Q: The target is a DUF433 domain-containing protein: MTLKELETQLLALTPEEKAQAIQILAQSLSNPWKGIEKTPGVCGGDARIANTRIPVWSLVNYRRLGASDGRILQDFPQLSAEDLVNAWNYSQAHPGEMEAAIQRNEED

The starting minibinder is: MSYEYKILFLKIVLELLESAGGDADDEAVEKKFEEIISRFPPEYRRYARRNKRRVIRAFRRIA

The predicted pose of the binder on its target:
């Protein structure tokens, strides 16, 4: 879909629908990390895969322990390859956050 | 401890997070724990049971 086609669809919305679309876009701009959410009270507020309770730091730890993307997808079939890409993009941009979370949750 | 057992530990914790939620009582969490490990080979089930308290504590900390 081209931007011109999208413009036509946006201009056809009711005023209420336009207000909702603006709110959605504003939220997207405040969270640039596709598929990653932070919610107070869920996983201690840590970044997680959207619609799951799987923190990004835990997937980073899985990888550090030697698991491949394929192994992770086998262990958690609810995750998609896109979810892992989103997690790796987020973690690479936030290495200090990942390290801190991993250390807070280290068993030994 | 081998890296495979560390992966197993983390896997169980994450499966508890998905299936039990933060508000589940102790009985519900222990039931879910047994359901999760029921499909493991016997060696891994024994490891999991030996470490059950550590697993549940980690789950509670993260949830």
């Amino acid at each position: 879909m081209t931007l011109k086609e999208l413009e036509t669809q946006l201009l056809a919305l009711t005023p209420e629908e336009k207000a909702q679309a603006i709110q959605i876009l504003a939220q997207s701009l405040s969270n640039p990390w596709k598929g990653i959410e932070k919610t107070p009270g869920v996983c201690g507020g840590d970044a997680r895969i959207a619609n799951t309770r799987i923190p990004v730091w835990s997937l980073v730890n899985y990888r550090r322990l030697g698991a491949s993307d394929g192994r992770i997808l086998q262990d958690f079939p609810q995750l998609s390859a896109e979810d892992l890409v989103n997690a790796w993009n987020y973690s690479q941009a936030h290495p200090g956050e990942m390290e801190a979370a991993i250390q807070r949750n280290e068993e030994d | 401890m081998s890296y495979e057992y560390k992966i197993l530990f983390l896997k169980i914790v994450l499966e508890l997070l998905e299936s039990a939620g933060g508000d589940a009582d102790d009985e519900a969490v222990e039931k879910k724990f047994e359901e999760i490990i029921s499909r493991f080979p016997p060696e891994y089930r024994r490891y999991a049971r030996r470490n059950k308290r550590r697993v549940i504590r980690a789950f509670r900390r993260i949830a």

A: All structures and changes in binding discussed here are computed predictions, with no measurement to confirm them.

Q: The first step changes L to Y at position 10 and K to Y at position 11, in the binder's first helix. The starting design has no reliable pose, so neither old residue has known contacts. True or false: the pair is predicted to cost some binding.

A: True, predicted binding drops. The variant has no reliable pose either, so no contact explains the loss. The starting sequence remains the working design.

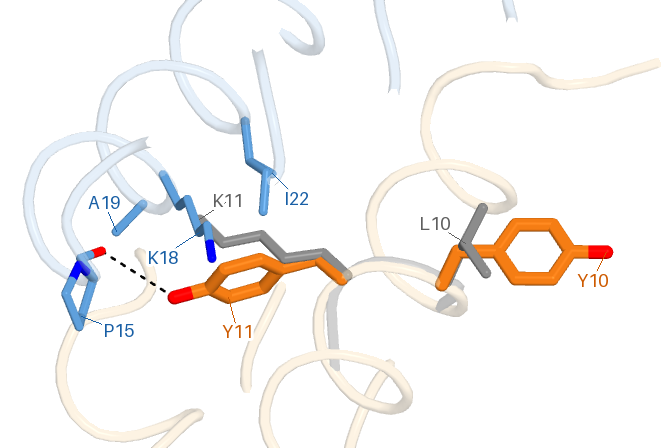
L to Y at position 10 and K to Y at position 11, with the old binder laid onto the new pose, old side chains gray, new ones orange, and target P15, K18, A19 and I22 blue. Dashes in these pictures mark polar contacts in a single prediction; the text counts only contacts that most of the models share.

Q: Next is R to K at position 61, in the third helix, again with no known partner. Would this variant be preferred over the working design?

A: No, the working design is predicted to bind better. Lysine keeps the positive charge while giving up arginine's broad guanidinium group, but without a dependable pose the cause stays open.

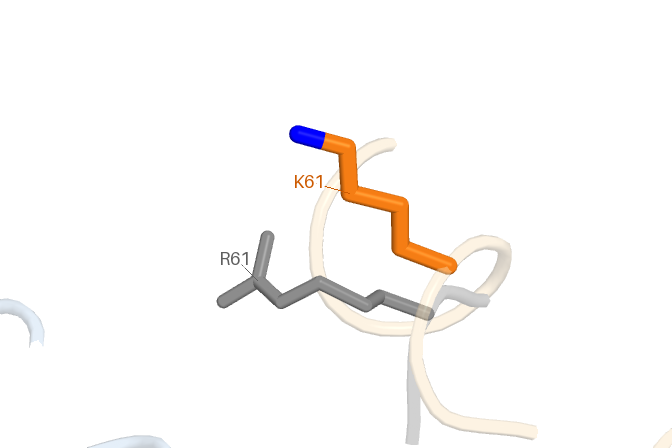
R to K at position 61, with the old binder laid onto the new pose and no target residue close enough to draw.

Q: Would R to H at position 54, another third-helix residue with undefined contacts, bind better or worse?

A: Worse, by prediction. Histidine is shorter and mostly uncharged, but the binder's placement is still too uncertain to connect that with the loss.

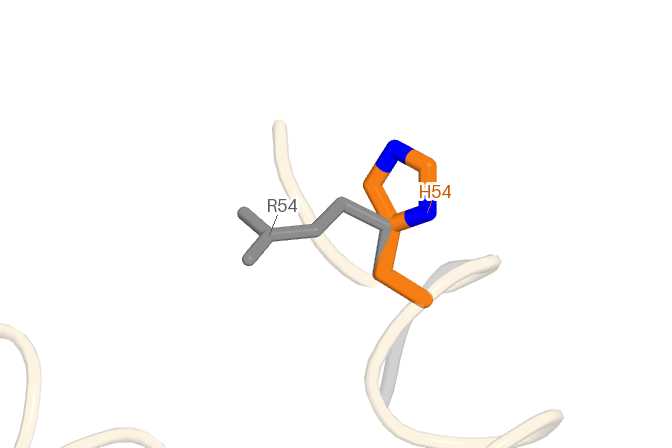
R to H at position 54, with the old binder laid onto the new pose and no target residue within drawing range.

Q: Back in the first helix, take E to M at position 4 with L to A at position 17, neither having assigned contacts. True or false: they are expected to weaken binding.

A: True, modelled binding is weaker. An acid becomes hydrophobic and a leucine is trimmed, but no trustworthy pose emerges, and the two effects cannot be separated.

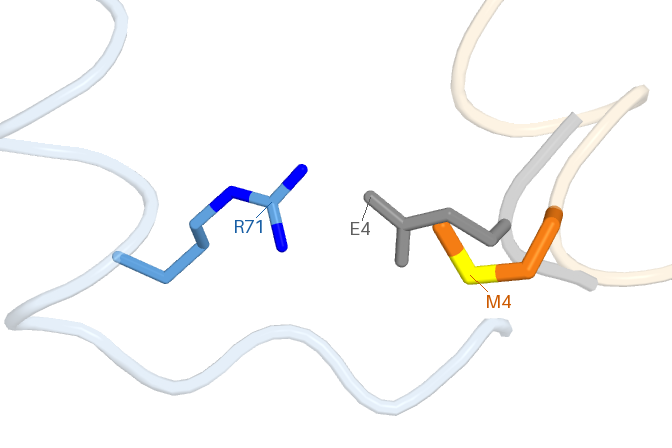
E to M at position 4, shown with target R71.

Q: Now come R to D at position 54 and R to E at position 57, third-helix arginines with unknown partners. Would this variant be preferred?

A: No, the predictions favor the working design. Two positive charges turn negative, and the complex remains too uncertain to show why that hurts.

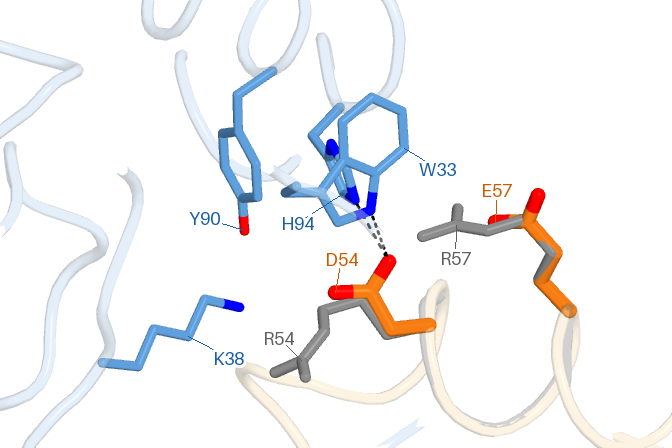
R to D at position 54 and R to E at position 57, with the old binder laid onto the new pose, beside target W33, K38, Y90 and H94.

Q: What about L to M at position 10 with E to A at position 18, both in the first helix and without established contacts? Better or worse?

A: Predicted binding is worse. There is no settled pose to interpret, and neither mutation can be blamed individually. The working design is still the starting sequence.

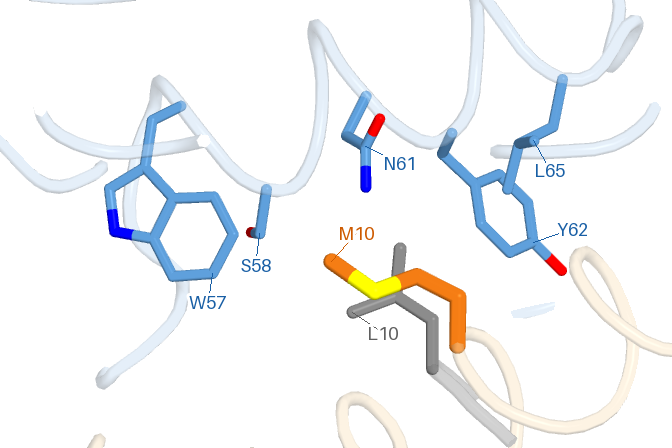
L to M at position 10, shown with target W57, S58, N61, Y62 and L65.

Q: The next mutation is I to L at position 7, in the first helix, where the isoleucine's contacts are unknown. True or false: it costs predicted binding.

A: False; predicted binding improves, and this becomes the working design. The binder now has a well-defined pose, with its L7 against target Y62, L65 and A67. Leucine branches farther from the backbone than isoleucine and favors helices more, so it may fit this hydrophobic patch more comfortably.

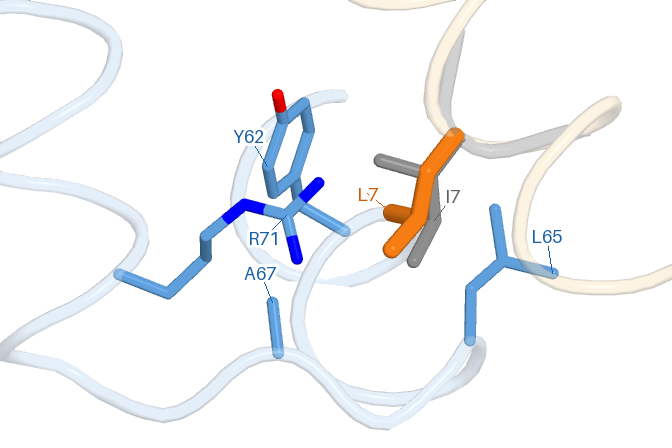
I to L at position 7, shown with target Y62, L65, A67 and R71.

Q: Then comes E to I at position 18. In the new pose, this glutamate rests against target T52, R53 and I54, and hydrogen bonds to the R53 backbone and to Q78. Would isoleucine be preferred?

A: No, the working design is predicted to bind far better, and the variant loses its clear pose. An isoleucine side chain cannot form hydrogen bonds, which suggests that these target loops need a polar partner.

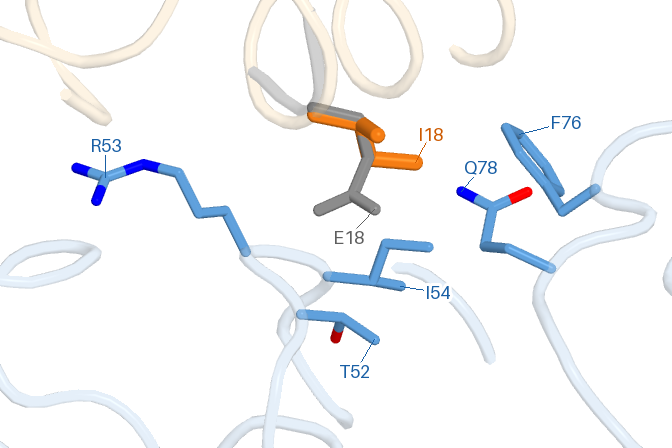
E to I at position 18, with the variant laid onto the earlier pose, beside target T52, R53, I54, F76 and Q78.

Q: Starting from that same glutamate and its contacts, take E to Q at position 18, along with R to Y at position 60, a third-helix site with no lasting target contact. Better or worse?

A: Better in the predictions, and both are carried forward. Binder Q18 keeps the hydrogen bond to the target's R53 backbone and lies against R53 and I54, though the T52 and Q78 contacts go. Binder Y60 finds no steady partner. Glutamine plausibly preserves the polar anchor that isoleucine lacks, but the contacts do not explain the gain, and neither mutation can take sole credit.

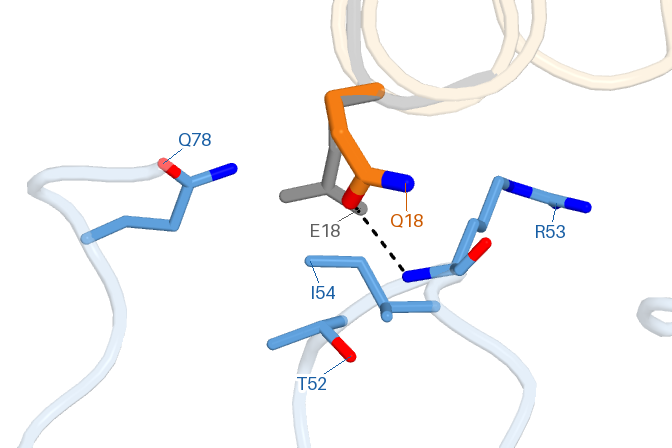
E to Q at position 18, shown with target T52, R53, I54 and Q78.

Q: Early in the first helix, binder Y3 leans on target L65. True or false: Y to W at position 3 is expected to cost binding.

A: True, computed binding falls, so tyrosine stays. Tryptophan only grazes target L65, perhaps because its larger ring system sits poorly there.

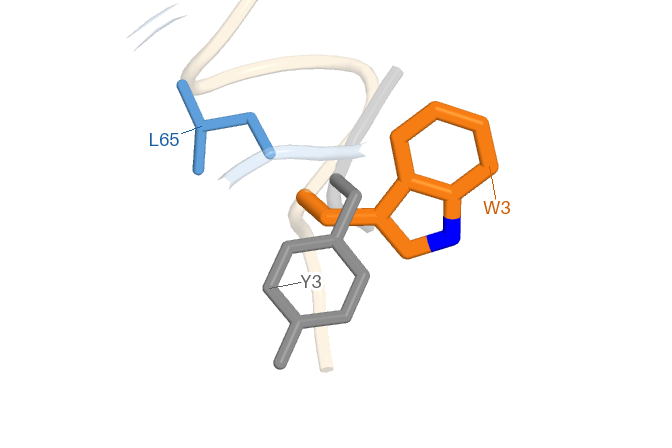
Y to W at position 3, shown with target L65.

Q: Its neighbor, binder E4, forms a salt bridge with target R71. Would E to Y at position 4 be preferred?

A: No, predicted binding is far worse, and the binder can no longer be placed reliably. The bulky ring may be hard to accommodate, though this step alone cannot distinguish that from the loss of the charge.

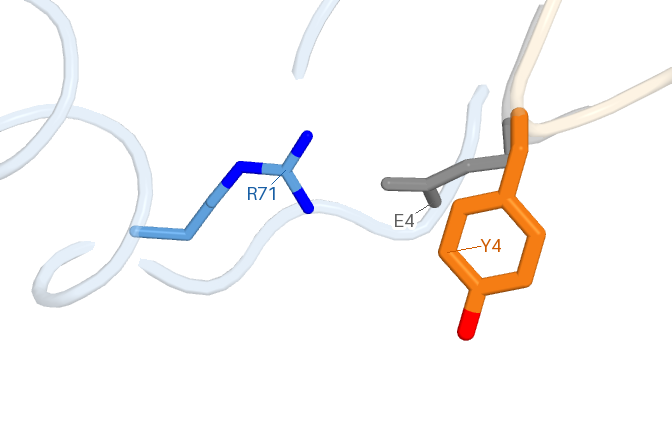
E to Y at position 4, with the variant laid onto the earlier pose, beside target R71.

Q: Midway along the first helix, binder K11 lies against target Y62 and D75, forming a salt bridge with the latter. Would K to R at position 11 bind better or worse?

A: Better, as modelled, and arginine joins the working design. It has the same partners and keeps the salt bridge. Its flat guanidinium group may pair better with the carboxylate and rest more snugly on the aromatic ring.

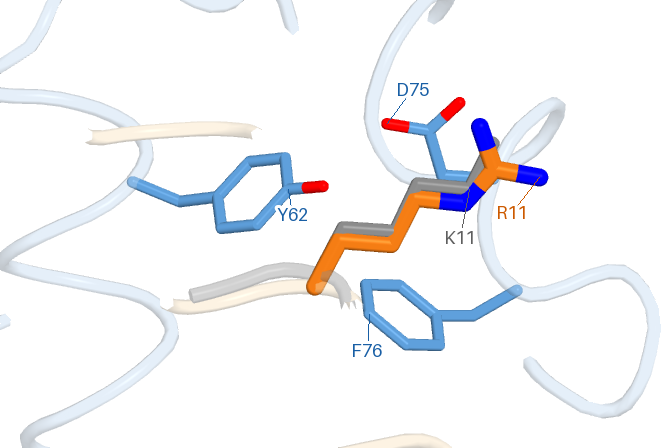
K to R at position 11, shown with target Y62, D75 and F76.

Q: Next are E to D at position 15 and A to Q at position 63. Binder E15, in the first helix, just brushes target D75 and F76, while the terminal A63 skims target G41, C43 and G44. True or false: the pair costs predicted binding.

A: True, and the predicted loss is large, leaving no dependable pose. Such light contacts do not explain it. Aspartate may weaken the helix, or glutamine may crowd the target loop, but neither mutation is seen alone.

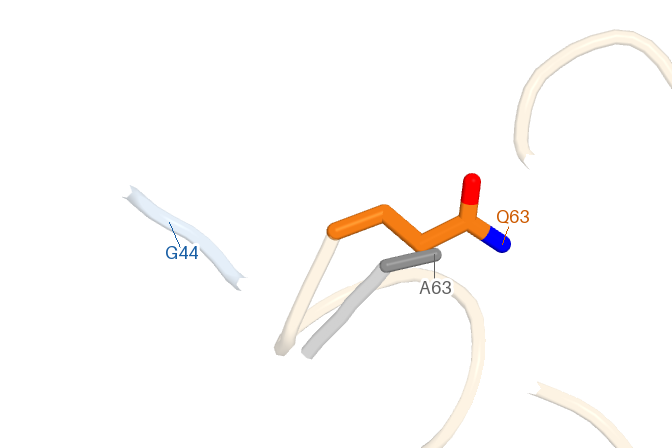
A to Q at position 63, with the variant laid onto the earlier pose, beside target G44.

Q: Now take Y to K at position 3 with Q to E at position 18. The tyrosine contacts target L65, and the glutamine touches target R53 and I54, bonding to the R53 backbone. Would this variant be preferred?

A: Yes, it is predicted to bind better, and both mutations are kept. Binder K3 still meets target L65, probably through its hydrocarbon stem. The restored E18 keeps the glutamine's contacts and regains target T52 and the hydrogen bond to Q78. Elsewhere, a backbone hydrogen bond between binder I62 and target G44 disappears. The fuller polar network may help, but the credit belongs to the pair.

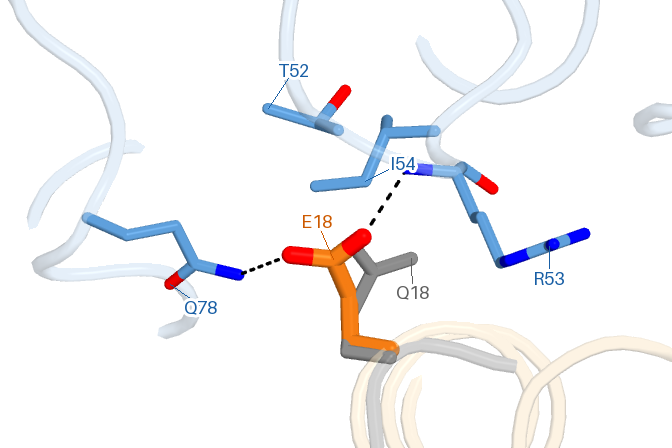
Q to E at position 18, shown with target T52, R53, I54 and Q78.

Q: Binder E4 still pairs with target R71. Would E to K at position 4 bind better or worse?

A: Neither; predicted binding is about the same, and the working design keeps glutamate. Lysine makes no sustained target contact, and binder R11 now sits near the like charge of target R71. The salt bridge therefore seems dispensable, so tyrosine's earlier penalty more likely comes from the ring itself.

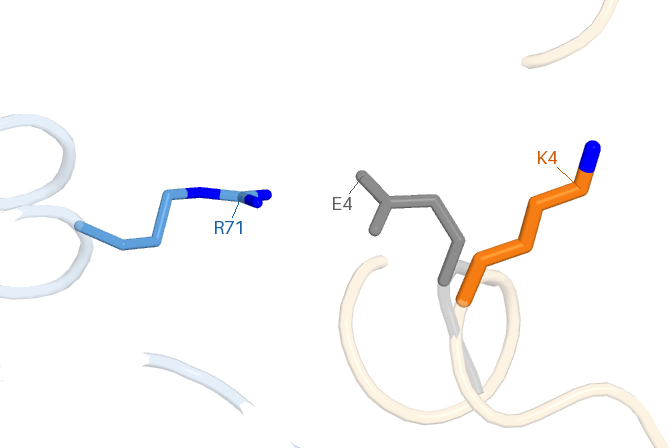
E to K at position 4, shown with target R71.

Q: Binder L7 nestles against target Y62, L65 and A67. True or false: L to F at position 7 is expected to cost binding.

A: True, modelled binding falls sharply, so leucine stays. Phenylalanine keeps those partners and adds target G66 and R71, while binder R61 gains packing against target N105. However, binder R11 loses its contact with target Y62. The larger ring probably disturbs the fit of its neighbors, outweighing the extra contacts.

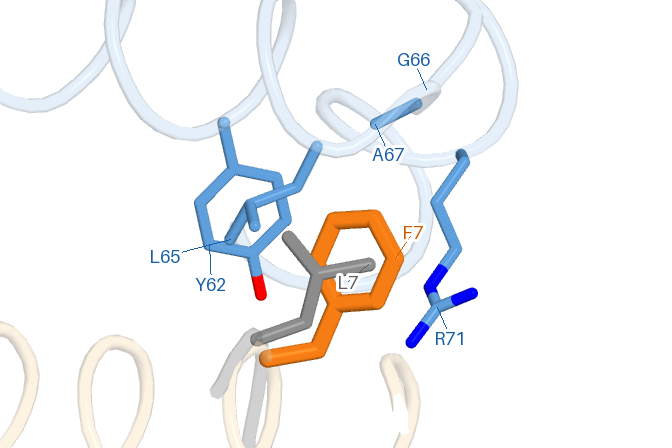
L to F at position 7, shown with target Y62, L65, G66, A67 and R71.

Q: Which design is best overall?

A: It carries Y to K at position 3, I to L at position 7, K to R at position 11 and R to Y at position 60. It has a confidently modelled interface and is predicted to bind far better than the start. Its sequence is: MSKEYKLLFLRIVLELLESAGGDADDEAVEKKFEEIISRFPPEYRRYARRNKRRVIRAFYRIA

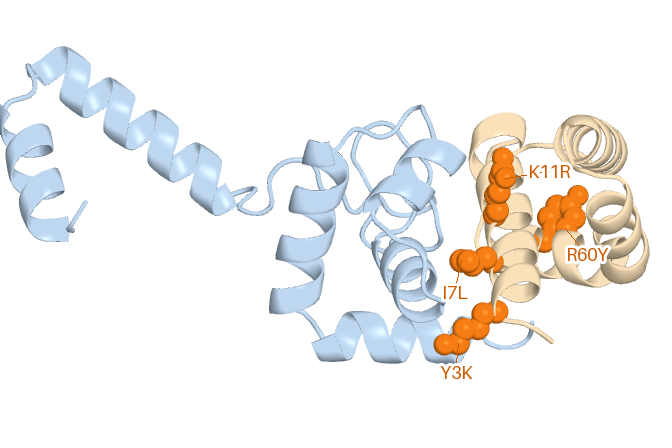
The whole final complex, with the target pale blue, the binder pale orange, and side chains that differ from the start as orange spheres.

Q: What does this target want from a binder?

A: The predictions favor a helix with a well-fitted hydrophobic face. Leucine at position 7 suits the target's Y62, L65 and A67 better than either isoleucine or phenylalanine. Binder L10 covers target N61 and Y62, binder L14 meets target S58 and F76, and binder K3 and K6 rest on target L65.

They also favor polar anchors along that helix: arginine at position 11 for target D75 and Y62, and a hydrogen-bonding glutamate or glutamine at position 18 for the target's R53 backbone. From the third helix, binder R61 reaches target N105 and E107, and binder I62 lies on target W57. Positions 6, 14 and 62 are never varied, so their roles rest on the modelled structure alone.

The predictions disfavor larger rings at positions 3 and 7, tyrosine at position 4, isoleucine at position 18, and aspartate at position 15 combined with glutamine at position 63. Here, a side chain's fit appears to matter more than how many target residues it touches.